The target is human lysosomal thioesterase PPT2: SYKPVIVVHGLFDSSYSFRHLLEYINETHPGTVVTVLDLFDGRESLRPLWEQVQGFREAVVPIMAKAPQGVHLICYSQGGLVCRALLSVMDDHNVDSFISLSSPQMGQYGDTDYLKWLFPTSMRSNLYRICYSPWGQEFSICNYWHDPHHDDLYLNASSFLALINGERDHPNATVWRKNFLRVGHLVLIGGPDDGVITPWQSSFFGFYDANETVLEMEEQLVYLRDSFGLKTLLARGAIVRCPMAGISHTAWHSNRTLYETCIEPWLS

The starting antibody Fv, numbered sequentially along each chain, is: VH: QVQLVQSGAEVKKPGSSVKVSCKASGGTFSSYAISWVRQAPGQGLEYLGWIIPIFGTANYNEKFKGRVTITADKSTSTAYMELSSLRSEDTAVYYCARVDYDEFGSYGMDVWGQGTMVTVSS VL: DVVMTQSPLSLPVTLGQPASISCRSSQSLVYSDGNTYLNWFQQRPGQSPRRLIYKVSDRDSGVPDRFSGSGSGTDFTLKISRVEAEDVGVYYCMQGTHWPYTFGQGTKLEIK

All structures and changes in binding described here are predictions rather than measurements.

The first mutant carries heavy-chain T57A, in CDR-H2, and is computed to be neutral. With either threonine or alanine, the antibody cannot be placed reliably on the target. The starting design remains the running best.

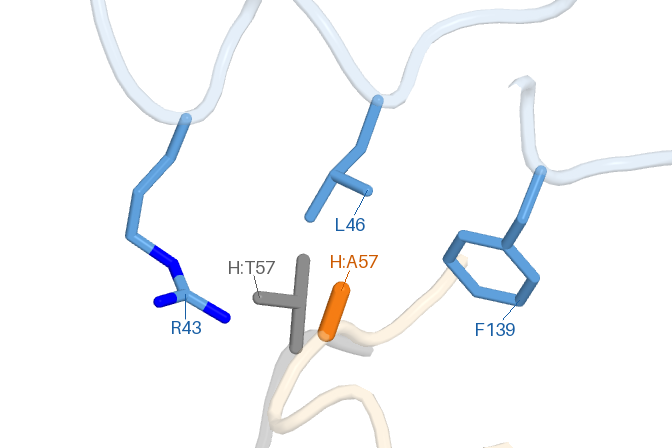
Heavy-chain T57A near target Arg43, Leu46 and Phe139, with the old binder laid onto the new pose (old side chain gray, new orange, target blue). The close-ups each come from a single predicted structure, whose polar contacts are dashed; the text goes by what most predictions agree on, which may be fewer bonds.

With heavy-chain Y101F, in CDR-H3, the modelled interface improves greatly. A defined pose emerges, in which Phe101 lies against target Arg129, Ile130, Ser133 and Trp135. Only a hydroxyl is removed, which suggests that this partly hydrophobic patch prefers a ring without a polar tip. This mutant becomes the running best.

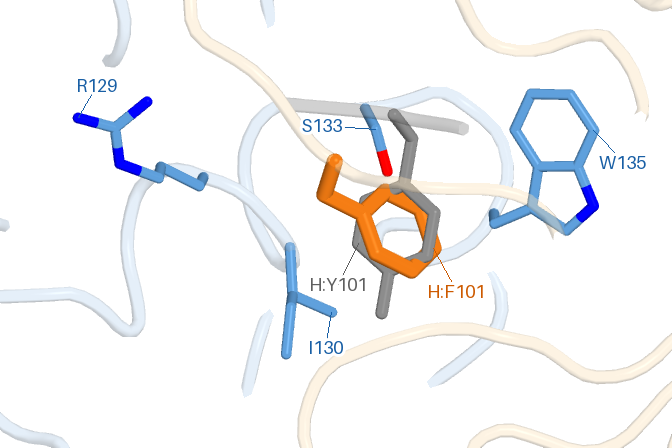
Heavy-chain Y101F beside target Arg129, Ile130, Ser133 and Trp135, with the old binder superposed on the new pose.

Heavy-chain W50Y, F101Y and E103Y together are computed to be probably unfavorable. In the running best, heavy-chain Trp50 contacts target Trp135, Glu138 and Phe139, and heavy-chain Glu103 forms a salt bridge with target Arg129. The mutant has no dependable pose, so contacts cannot show which substitution matters. None is kept.

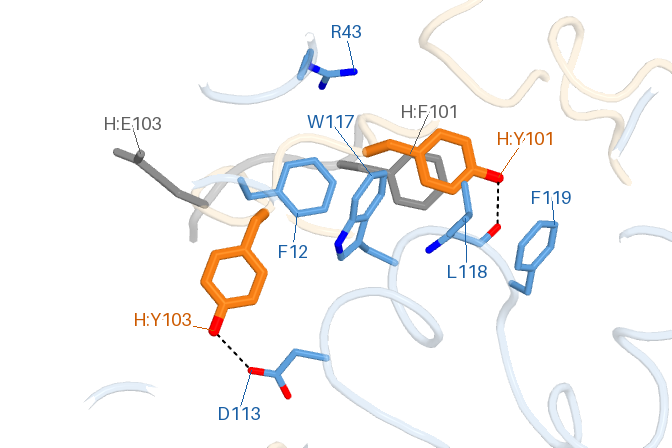
Heavy-chain F101Y and E103Y near target Trp117, Leu118 and Phe119, with the old binder superposed on the new pose.

The modelled interface probably deteriorates with heavy-chain N59F, in CDR-H2. Asparagine only grazes target Arg47, Glu138 and Phe139, whereas phenylalanine rests against Pro48, Glu138 and Phe139. Nearby, the heavy-chain backbone loses a hydrogen bond to target Arg43 and bonds to target Tyr114, so the bulky ring may displace the loop. Asn59 stays.

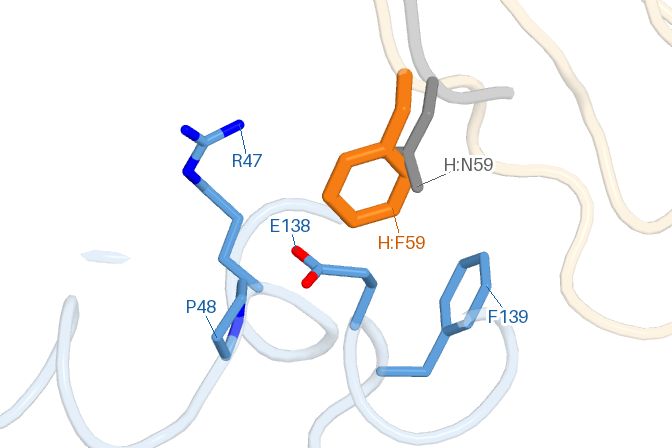
Heavy-chain N59F with target Arg47, Pro48, Glu138 and Phe139.

Light-chain S32E, in CDR-L1, is computed to be unfavorable. Serine hydrogen-bonds to the backbone of target Asn156; glutamate instead contacts target Ser159 and forms a salt bridge with Arg168. Heavy-chain Tyr107 also loses target Trp135. The charge pair apparently fails to offset these losses, and serine is retained.

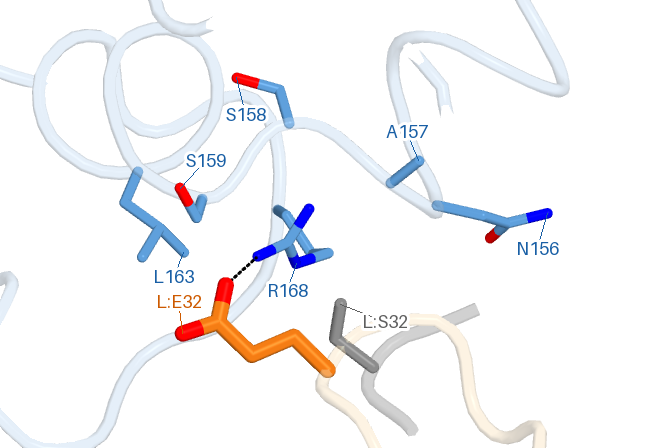
Light-chain S32E with target Asn156, Ser159 and Arg168.

When heavy-chain W50Y is made alone, the modelled interface improves markedly. Tryptophan at this CDR-H2 position lies against target Trp135, Glu138 and Phe139. Tyrosine keeps both aromatic partners and adds a hydrogen bond to the Trp135 backbone, while light-chain Trp99 picks up target Glu138. A smaller ring bearing a hydroxyl seems to suit this site. The running best now carries heavy-chain W50Y and Y101F.

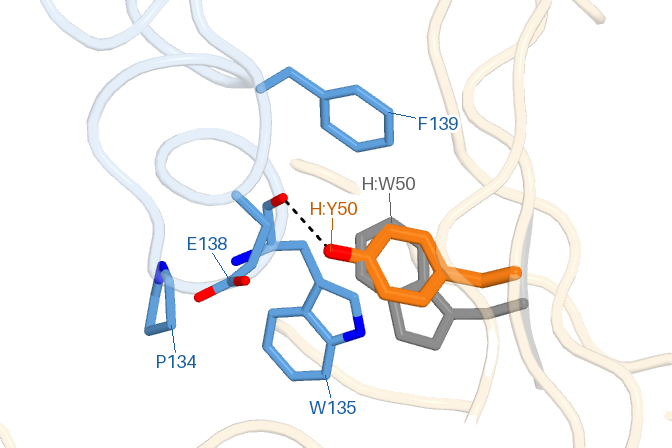
Heavy-chain W50Y with target Pro134, Trp135, Glu138 and Phe139.

Combining heavy-chain T57A with light-chain S32R leaves the modelled interface essentially unchanged. Alanine keeps threonine's contact with target Phe139 but loses Leu46. Arginine hydrogen-bonds to the target backbone at Ala157 instead of Asn156 and adds packing, but approaches the like charge of target Arg168. Gains and losses may cancel, and neither substitution is adopted.

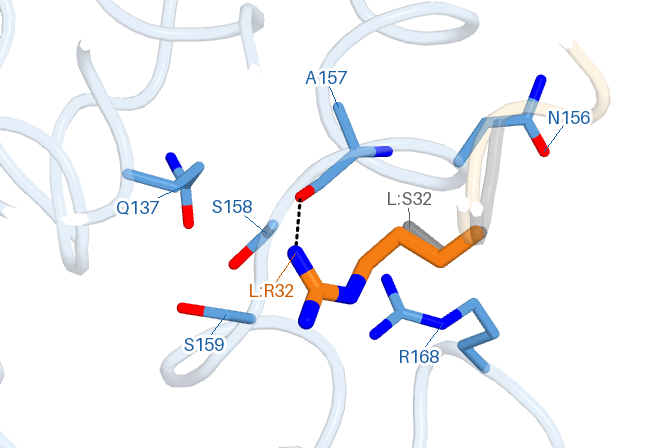
Light-chain S32R with target Asn156, Ala157, Ser159 and Arg168.

With heavy-chain F101Y and light-chain T97Y, the modelled interface deteriorates. Of phenylalanine's target partners, heavy-chain Tyr101 keeps only Ile130. Light-chain position 97, in CDR-L3, merely brushes target Pro134 with either side chain. The heavy-chain substitution is thus the likelier cause, though it is not isolated here, and the running best stands.

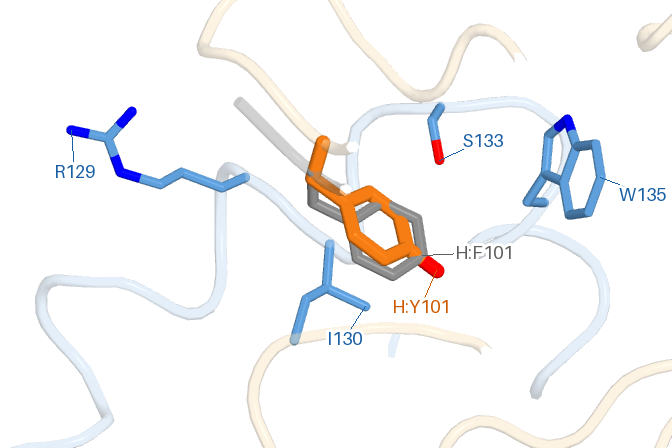
Heavy-chain F101Y with target Arg129, Ile130, Ser133 and Trp135.

The pairing of heavy-chain F101Y and S106Y is computed to be unfavorable. Tyr101 retains only target Arg129. Tyr106, replacing a serine with no lasting contact, takes over target Ile130, Ser133 and Trp135, while heavy-chain Tyr107 loses the latter two. The CDR-H3 rings appear to compete for one surface, and the mutant is set aside.

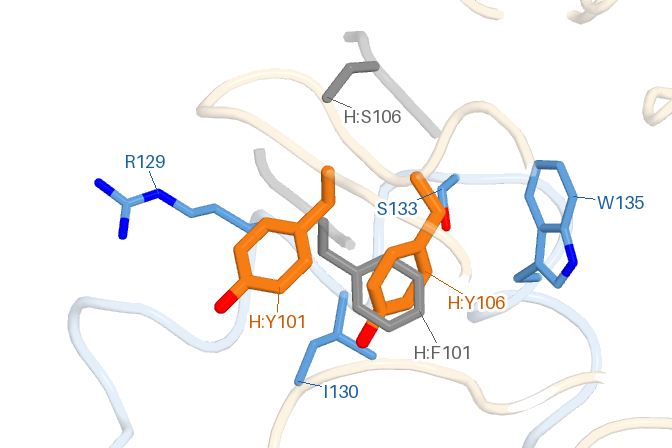
Heavy-chain F101Y and S106Y with target Arg129, Ile130, Ser133 and Trp135.

When heavy-chain A58V accompanies heavy-chain F101Y, the modelled interface deteriorates sharply. In the running best, Ala58 of CDR-H2 skims target Phe139, and Phe101 covers the patch around target Ile130. The mutant's pose is too uncertain to divide the loss between the substitutions, and both are dropped.

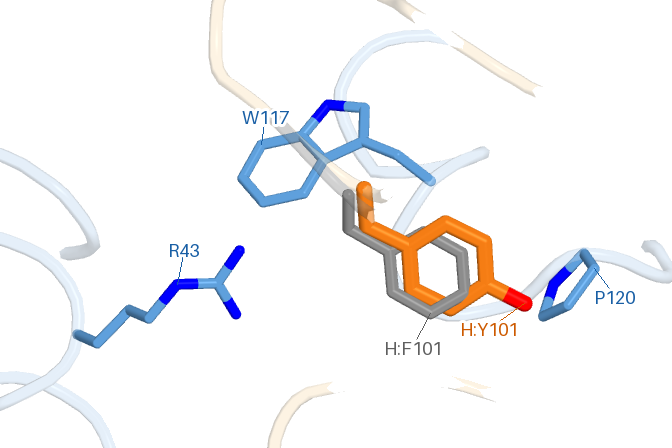
Heavy-chain F101Y near target Arg43, Trp117 and Pro120, with the old binder superposed on the new pose.

A mutant with heavy-chain F101Y, G108A and M109F, all in CDR-H3, is computed to be unfavorable. Tyr101 contacts target Tyr128 and Arg129, with a backbone hydrogen bond to the latter, but leaves Ile130, Ser133 and Trp135. Heavy-chain position 108 stays at the edge of target Trp135, and 109 makes no persistent contact before or after. The result again fits a preference for phenylalanine at 101 without isolating it. The running best is unchanged.

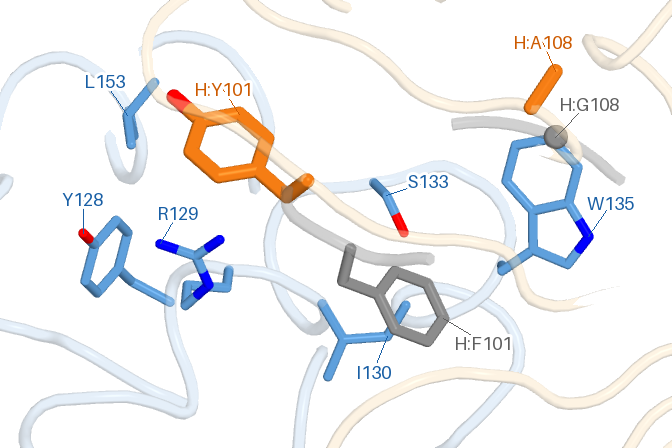
Heavy-chain F101Y and G108A with target Tyr128, Arg129, Ile130 and Trp135.

With light-chain Y31W and Y101R, the modelled interface improves. In CDR-L1, Tyr31 contacts only target Pro134, whereas the larger tryptophan also covers Tyr132, Ser133, Gln137 and Ala157. In CDR-L3, arginine gives up tyrosine's hydrogen bonds to the target backbone at Pro134 and Trp135, but stays against Trp135 and forms a salt bridge with Glu138. Heavy-chain Tyr50 also gains a hydrogen bond to that glutamate. Broader packing, charge pairing or both could explain the gain, and both substitutions join the running best.

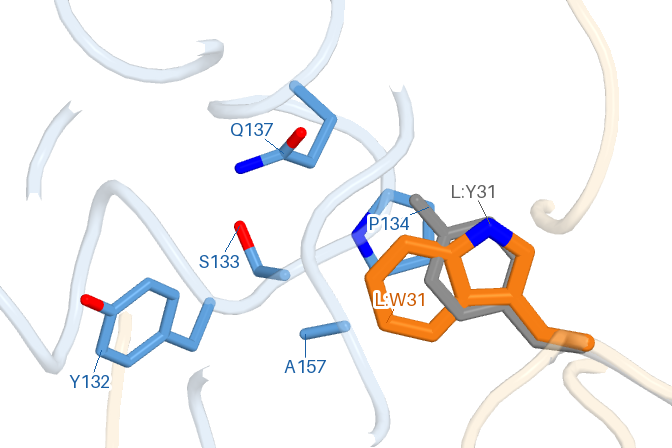
Light-chain Y31W with target Tyr132, Ser133, Pro134, Gln137 and Ala157.

Heavy-chain S31F, in CDR-H1, is computed to be roughly neutral. Serine scarcely reaches target Ile130, while phenylalanine meets it along with Met123, Asn126, Leu127 and Arg129. Heavy-chain Ile54 loses target Phe119, but the contacts do not clearly explain why the added packing brings no benefit. Serine is kept.

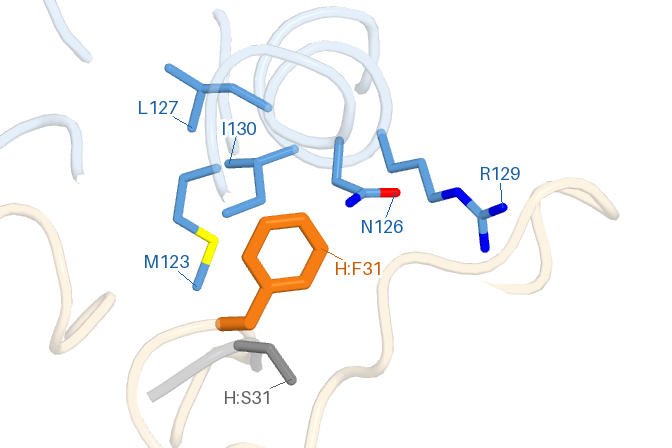
Heavy-chain S31F with target Met123, Asn126, Leu127, Arg129 and Ile130.

Heavy-chain F101W with light-chain W31Y and R101Y is computed to be strongly unfavorable. The light-chain reversions shrink the footprint of position 31 to target Ser133 and Pro134 and remove the salt bridge to target Glu138. Heavy-chain Trp101 keeps target Arg129 and Ile130 and hydrogen-bonds to Ser133, but loses Trp135. Losses on both chains may contribute, and the mutant is not carried forward.

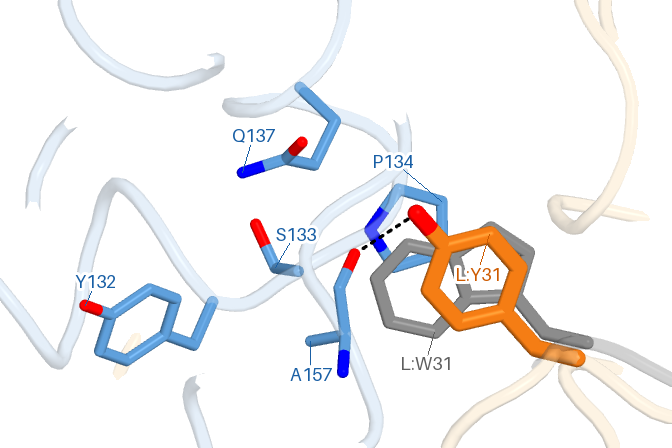
Light-chain W31Y with target Tyr132, Ser133, Pro134, Gln137 and Ala157.

The best design overall carries heavy-chain W50Y and Y101F and light-chain Y31W and Y101R. It has a confidently modelled interface and is predicted to bind far better than the start.

Its sequence is: VH: QVQLVQSGAEVKKPGSSVKVSCKASGGTFSSYAISWVRQAPGQGLEYLGYIIPIFGTANYNEKFKGRVTITADKSTSTAYMELSSLRSEDTAVYYCARVDFDEFGSYGMDVWGQGTMVTVSS VL: DVVMTQSPLSLPVTLGQPASISCRSSQSLVWSDGNTYLNWFQQRPGQSPRRLIYKVSDRDSGVPDRFSGSGSGTDFTLKISRVEAEDVGVYYCMQGTHWPRTFGQGTKLEIK

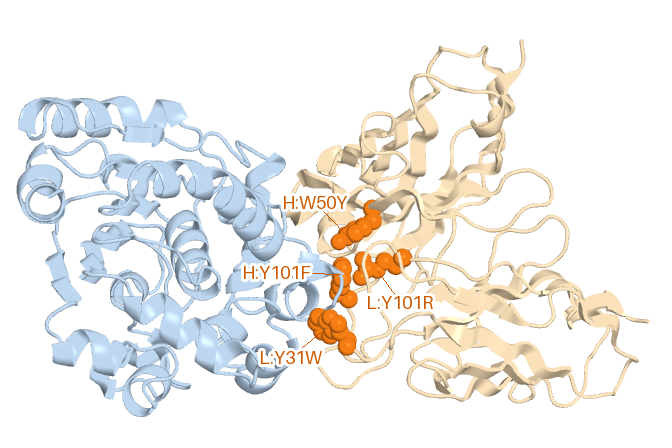
The final complex, with the target pale blue, the binder pale orange and side chains that differ from the start as orange spheres.

The predictions favor a binder that surrounds target Trp135 and its neighbors Ile130, Pro134 and Phe139 with aromatic side chains. The clearest preferences are phenylalanine at heavy-chain 101, for nonpolar packing, and tyrosine at heavy-chain 50, for packing combined with hydrogen bonding. Tryptophan at light-chain 31 and arginine at light-chain 101 are favored as a pair, supplying a broad ring over target Pro134 and a positive charge for target Glu138. Heavy-chain Phe55 and Tyr107 also make extensive modelled contacts, although neither is varied.

The predictions favor keeping small polar residues at light-chain 32 and probably heavy-chain 59, which in the final model hydrogen-bond to target Asn156 and Arg47, respectively. They disfavor tyrosine at heavy-chain 101, glutamate at light-chain 32 and probably phenylalanine at heavy-chain 59. An added ring or salt bridge does not by itself improve predicted binding, particularly when existing contacts around target Trp135 are lost.